Nanobody variants against plastocyanin from Burkholderiaceae

Target plastocyanin: MSWHAANLRRRGGPRIGPAWLAGALLASVCFAATVDASASPRTYVVSIEGMRFDPPRLTVHRGDKVVWTNRDPFPHTVSASSHAFDSRSIAANASWTHVVRRSGSYPYLCRFHPTMQGTLTVQ

Starting nanobody (numbered sequentially, like the target): QLQLVESGGGLVQAGGSMRLSCAASGSISGYMMGWHRQAPGKQRELVAAIYKEHTFYDDSVKGRFTISRDNTKNTVYLQMNSLKVEDTAVYYCARTDHSLGGEDYWGQGTQVTVSS

Predicted complex (target, then binder):
Amino acid sequence: MSWHAANLRRRGGPRIGPAWLAGALLASVCFAATVDASASPRTYVVSIEGMRFDPPRLTVHRGDKVVWTNRDPFPHTVSASSHAFDSRSIAANASWTHVVRRSGSYPYLCRFHPTMQGTLTVQ
Amino acid sequence: QLQLVESGGGLVQAGGSMRLSCAASGSISGYMMGWHRQAPGKQRELVAAIYKEHTFYDDSVKGRFTISRDNTKNTVYLQMNSLKVEDTAVYYCARTDHSLGGEDYWGQGTQVTVSS
């Protein structure tokens, strides 16, 4: 049976109950498609307070979310030195969410206050 | 373009006091204003910041230094008391416009030297 969708050829003739054969084949295909859809990404929170990132070092996995929550009365940024991510300004009491997609080690800082530093490690 | 001019630095004895001023050529109202310092061979560090009614102080200066501002004079101050030799540095005033992607404006710096 060809997998090309353009080959939906209607041929007269088979009186074989194709529902019986088609049912078996469909069951096999459906079972293979579900393996990775069950993965549940985690959400991590990094607090920004007292001109610091807490935790200052965080390890996560691809597909996870990291939420930076600004608890300072000052605006801050979360800006990777590699330019892999940049939150722009995060106002007081606001948050910024980043979905991590690529493995690596990502040093980052606040561009407004460059001595505020952290590292996001993505496995 | 905005200019920031620091003044009030100089030589002072340990235990003494000094007040720095930062005159801006434009408005400071609504911006983050900060004092930074850089000692020889060291990275520049944030000393104090002011934004609206909120202030921040590095732990090394808390209780000794006070940041303030006068929006009508477009001027920021740093009152430095109980000075220590380790406070010796060039002090820079900065204005950060967080609404424009964090553009920074810096003064030329003023030297503070604390002798023992």

Every structure and effect reported here came from a computed prediction, not a measurement.

Trial 1. H54L and F56Y were made together in CDR2 of the starting nanobody, the first parent sequence. H54 had rested against target P73 and F74, and F56 against target M51 and F74. In the modelled complex, the variant bound less favorably than the parent sequence and was dropped. It could not be placed reliably on the target, so no new contacts could be read, and the loss could not be assigned to either replacement.

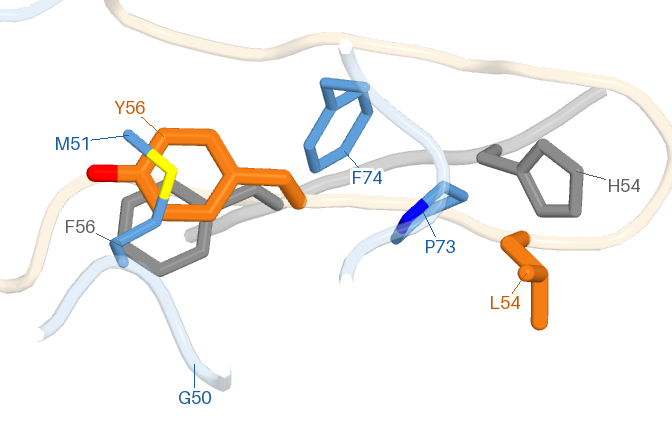
H54L and F56Y beside target G50, M51, P73 and F74, with old side chains gray, new ones orange and target residues blue. The close-ups each come from a single predicted structure, whose polar contacts are dashed; the description keeps to bonds found in a majority of the models.

Trial 2. F56M in CDR2 was paired with G102W in CDR3. F56 had lain against target M51 and F74, while G102 had only grazed target R111 and F112. The pair was predicted to leave the nanobody less able to bind, and was not kept. The binding geometry was uncertain. Trading a flat ring for a flexible chain may have cost packing, or tryptophan may have strained the loop.

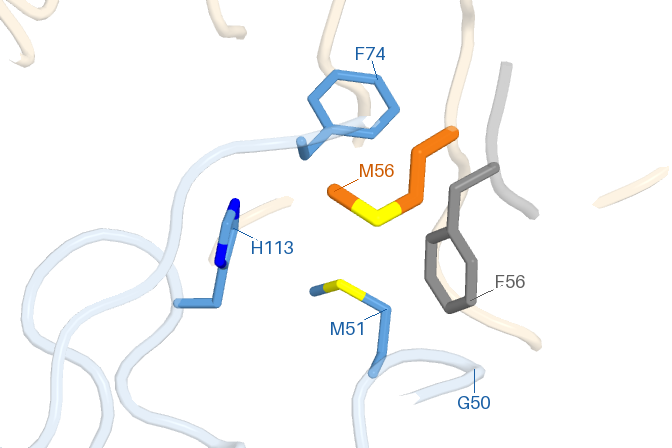
F56M with target G50, M51, F74 and H113.

Trial 3. Y51F and F56S changed two CDR2 rings. Y51 had contacted target F74 and P75, and F56 had contacted target M51 and F74. The prediction was that this variant probably bound less strongly, so the parent sequence stayed. No dependable arrangement of the complex emerged. Serine removed a whole hydrophobic ring whereas Y51F removed only a hydroxyl, making F56S the likelier cause, though it was not tested alone.

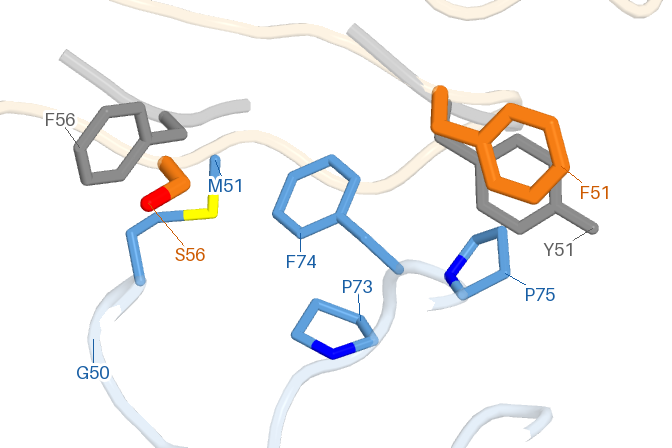
Y51F and F56S near target G50, M51, P73, F74 and P75.

Trial 4. Y51F was combined with T96V in CDR3. Y51 had sat against target F74 and P75, and T96 against target F112. Predicted binding improved, and the variant became the parent sequence. F51 and V96 kept the same partners, and binder M32 gained contact with target H113. Each replacement removed a hydroxyl while roughly preserving shape, which plausibly made these side chains easier to bury against nonpolar rings. Their separate contributions remained unknown.

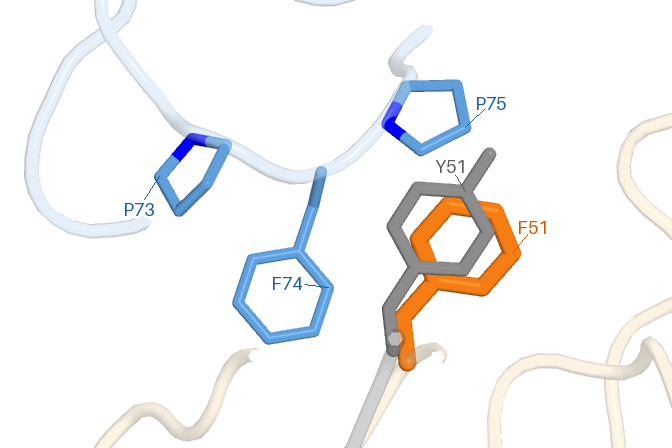
Y51F beside target P73, F74 and P75.

Trial 5. H54Y replaced the CDR2 histidine that touched target P73 in the new parent sequence. With this replacement introduced, binding was expected to weaken, and histidine was retained. The variant had no trustworthy placement from which to read contacts. An aromatic ring alone was apparently insufficient here, and the size or hydrogen-bonding pattern of histidine may have mattered.

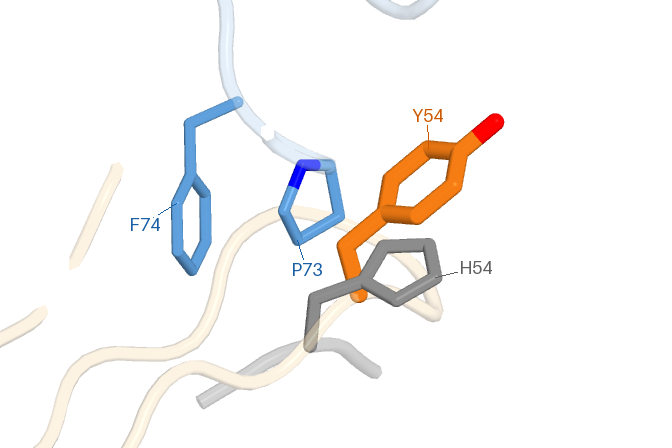
H54Y next to target P73 and F74.

Trial 6. F56L in CDR2 came with G101E in CDR3. F56 had covered target G50, M51 and F74, while G101 had no consistent partner in this parent sequence. For this variant, the computed interface bound about as well as before, and neither replacement was adopted. L56 met the same target residues, E101 made no lasting contact, and binder L100 picked up target F112. Leucine seemed able to supply the hydrophobic surface of the ring, at least in this pairing.

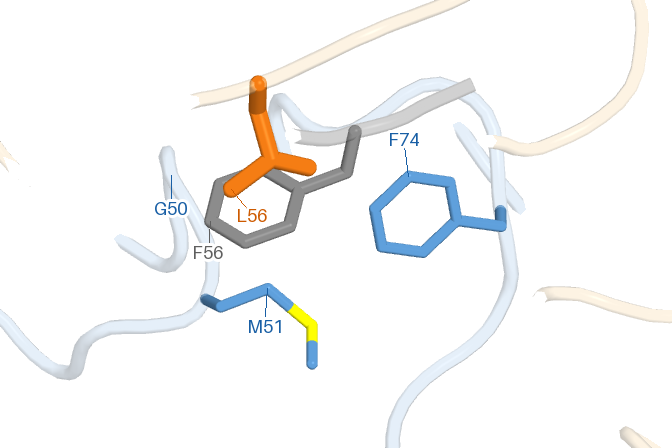
F56L with target G50, M51 and F74.

Trial 7. H98F and G101Y both lay in CDR3. H98 had leaned on target P75 and F112, and G101 had lacked a regular contact. In the modelled complex, the variant bound about as favorably as the parent sequence, which was kept. F98 added target F74 and H113 to the old partners. Y101 reached target T77, D86, R88, R111 and F112, with a hydrogen bond to D86. However, binder M32 lost target P75 and F112, and binder A49 lost target F74, so gains and losses may have cancelled.

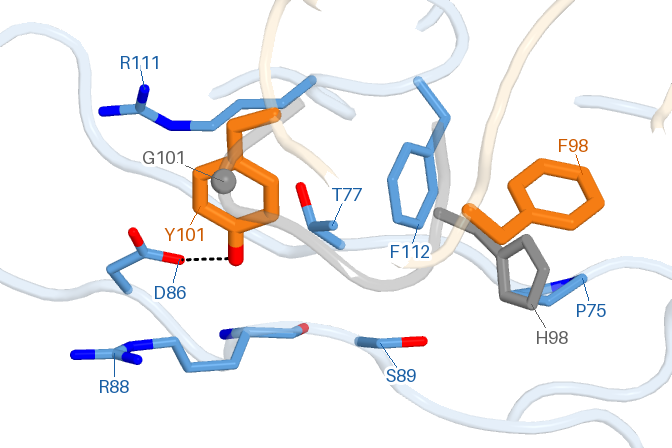
H98F and G101Y among target P75, T77, D86, R88, S89, R111 and F112.

Trial 8. H54N put a small amide in place of the CDR2 ring that lay against target P73. It was predicted to leave the nanobody far less able to bind, and was discarded. The complex was too uncertain for contacts to explain the loss. Asparagine can mimic some of the hydrogen bonding of histidine, so polarity alone seemed not to be what this position required.

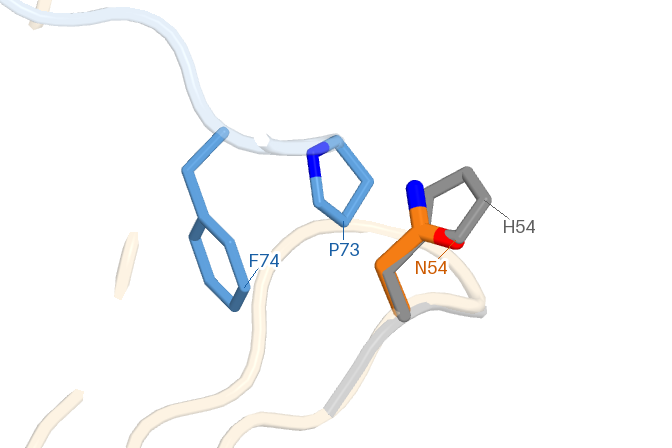
H54N, superimposed on the pose of the parent sequence, near target P73 and F74.

Trial 9. F51I in CDR2 was joined by L100E in CDR3. F51 had pressed against target F74 and P75, while L100 had only brushed target R111. By prediction, the variant probably bound less strongly, and it was set aside. Its position on the target was unresolved, leaving no evidence of a salt bridge between E100 and target R111. Isoleucine may have fitted the target rings less well than phenylalanine, but the new charge could also have contributed.

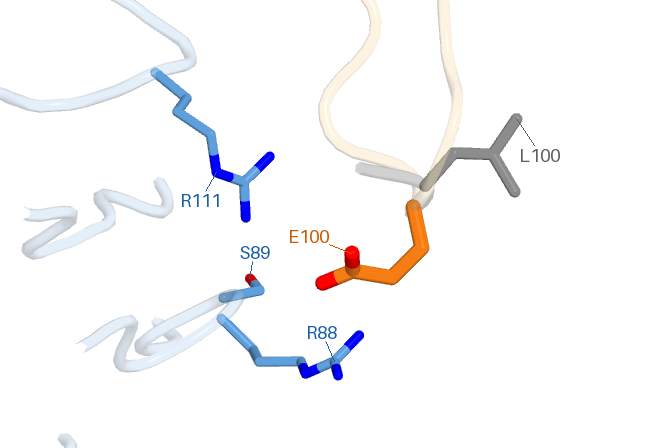
L100E near target R88, S89 and R111.

Trial 10. H54M placed a flexible, nonpolar chain where the CDR2 histidine had met target P73. Predicted binding weakened greatly relative to the parent sequence, which stayed in place. No reliable contacts were available to explain this. Since tyrosine, asparagine and methionine had each fallen short alone, the position appeared to favor the combination of compact ring and polar nitrogens found in histidine.

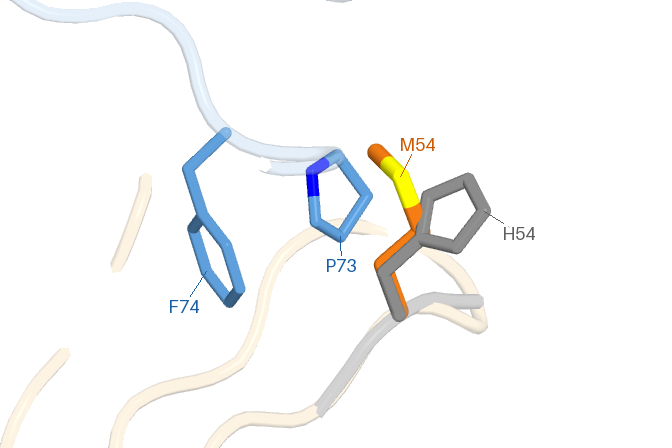
H54M, overlaid on the pose of the parent sequence, with target P73 and F74.

Trial 11. F51A reduced to a methyl group the CDR2 side chain that had covered target F74 and P75. With alanine introduced, binding was expected to weaken sharply, and F51 was retained. The variant could not be positioned with confidence. This single replacement suggested that the ring supplied important packing, consistent with the loss seen in the pair containing isoleucine.

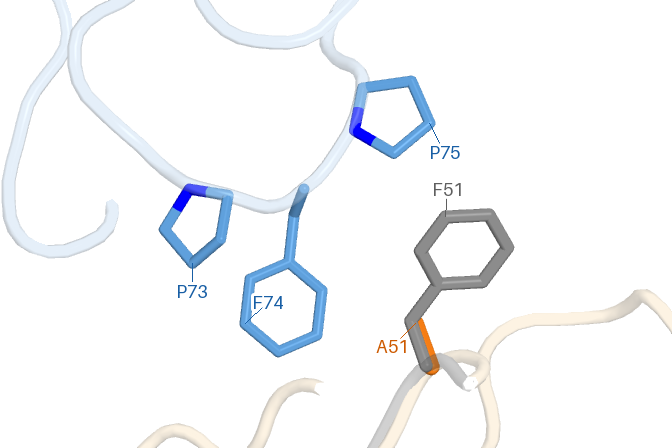
F51A, laid onto the pose of the parent sequence, beside target P73, F74 and P75.

Trial 12. D104I replaced a CDR3 aspartate that had made only glancing contact with target R111. For this variant, the computed interface bound far better, and D104I joined Y51F and T96V in the parent sequence. I104 settled against target F112 and P114. The aspartate had apparently gained little from the nearby arginine, whereas isoleucine could cover nonpolar surface without the cost of stripping water from a charge.

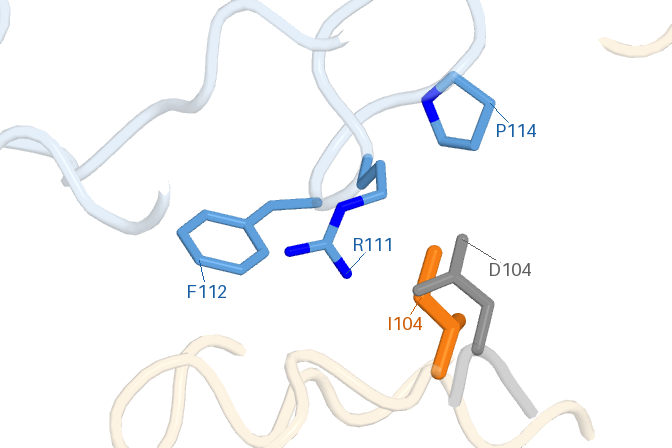
D104I with target R111, F112 and P114.

Trial 13. A49L enlarged a small CDR2 residue that had touched target F74. In the modelled complex, the variant bound less favorably than the parent sequence and was not carried forward. L49 contacted target M51, F74 and H113, and binder H54 gained target F74. These added contacts did not explain the decline. One possibility was that leucine crowded a space that alanine already filled adequately.

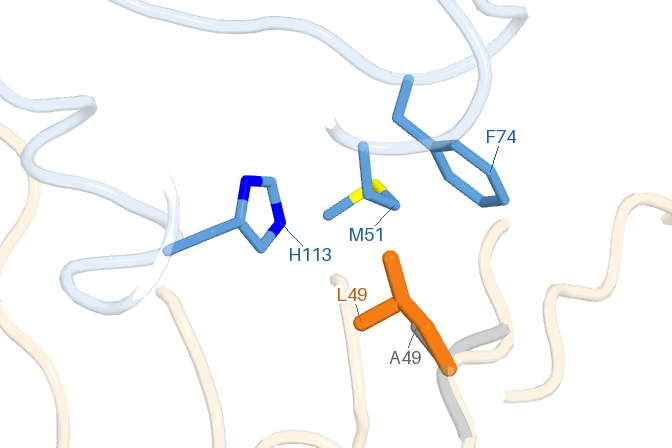
A49L among target M51, F74 and H113.

Trial 14. V96W put the largest aromatic side chain where a CDR3 valine had rested on target F112. The replacement was predicted to leave the nanobody much less able to bind, so valine stayed. W96 formed a hydrogen bond to the backbone of target F112 and lay against target H113, but the earlier packing on F112 was gone. A site that had accommodated threonine and valine was probably too tight for an indole to pack in the same way.

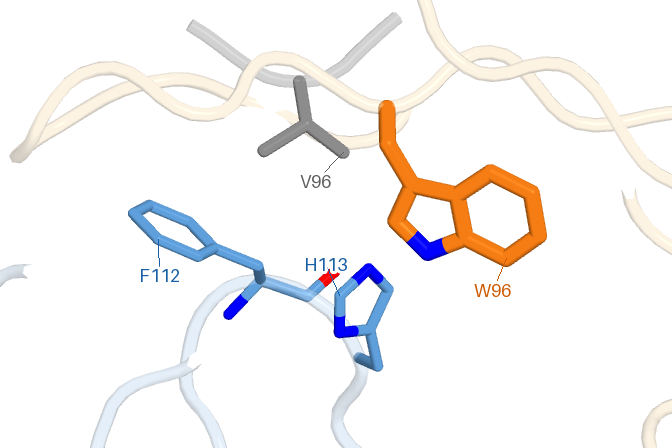
V96W beside target F112 and H113.

Trial 15. T55I and F56I changed neighbors in CDR2. T55 had scarcely reached target F74, while F56 had spanned target G50, M51 and F74. According to the prediction, the variant probably bound less strongly, and it was dropped. I55 had no stable partner and I56 kept the old ones, but the nanobody shifted. Binder H36 met target T115, binder V96 met target H113, and binder D58 formed a salt bridge with target R52. Binder M32, meanwhile, lost target P75, F112 and H113, which may have outweighed those gains. Either replacement could have caused the shift.

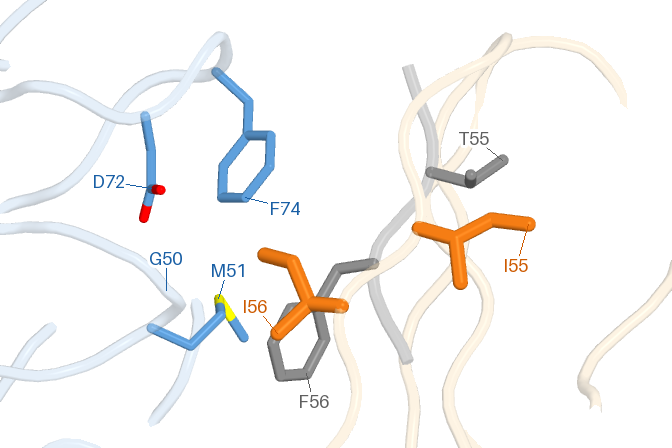
T55I and F56I near target G50, M51, D72 and F74.

Trial 16. G102Y added a ring at a CDR3 glycine that had lightly touched target R111 and F112. Predicted binding was essentially unchanged, and the parent sequence stood. Y102 contacted target T77, R88, S89, R111 and F112 and hydrogen-bonded to the S89 backbone. A hydrogen bond from the backbone of binder G101 to target R111, present in this parent sequence, was lost. That loss, or reduced freedom in the loop, may have offset the wider contact.

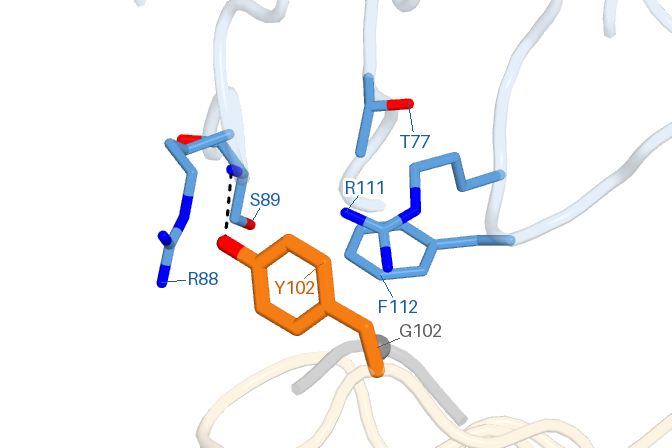
G102Y with target T77, R88, S89, R111 and F112.

Trial 17. M32E placed an acidic side chain in CDR1, where methionine had lain against target F74, P75, F112 and H113. With glutamate introduced, binding was expected to improve, and the replacement was kept. E32 gave up target P75 and F112, stayed against target F74 and H113, and formed a hydrogen bond to H113. A directed polar bond to that histidine was plausibly worth more than the packing it displaced.

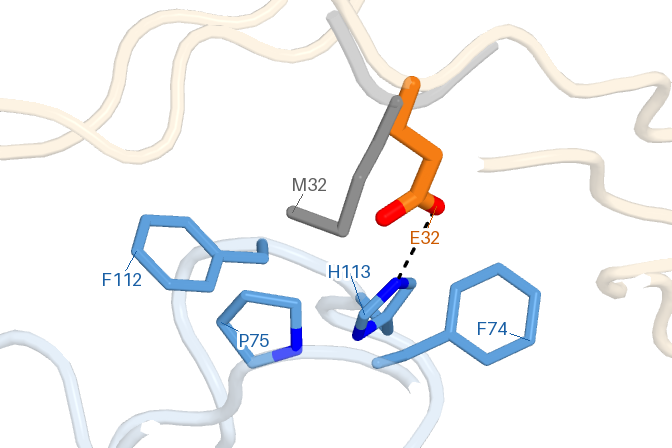
M32E among target F74, P75, F112 and H113.

The best design overall carried M32E, Y51F, T96V and D104I. It was predicted to bind far better than the starting nanobody, and its interface was modelled with confidence.

Final nanobody: QLQLVESGGGLVQAGGSMRLSCAASGSISGYEMGWHRQAPGKQRELVAAIFKEHTFYDDSVKGRFTISRDNTKNTVYLQMNSLKVEDTAVYYCARVDHSLGGEIYWGQGTQVTVSS

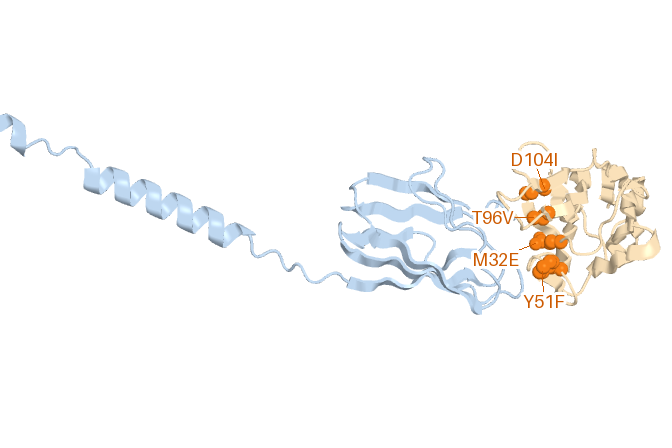
The whole final complex, with the target pale blue, the binder pale orange and side chains that differ from the start as orange spheres.

The predictions favored a binder that covered the nonpolar loop residues of the target, chiefly M51, P73, F74, P75, F112 and P114, with closely fitting side chains. In CDR2, that meant a small residue at 49, an aromatic ring at 51, histidine at 54 and phenylalanine at 56, where leucine was tolerated in one pairing. In CDR3, it meant compact hydrophobic residues at 96 and 104 against target F112, with D104I giving the largest predicted gain. Polar groups suited sites with a defined partner: binder E32 hydrogen-bonded to target H113, and binder D59 formed a salt bridge with target R52. Binder H98 lay against target P75 and F112, and binder L46 against target M51. The framework residues L46 and D59 were never varied, so their importance was untested.

The predictions argued against replacing binder H54, removing the ring at binder position 51, or adding bulk at binder positions 49 and 96. Variants with tyrosine at binder position 101 or 102 reached toward target T77 and R88 without a net benefit, so a wider interface was not in itself favored.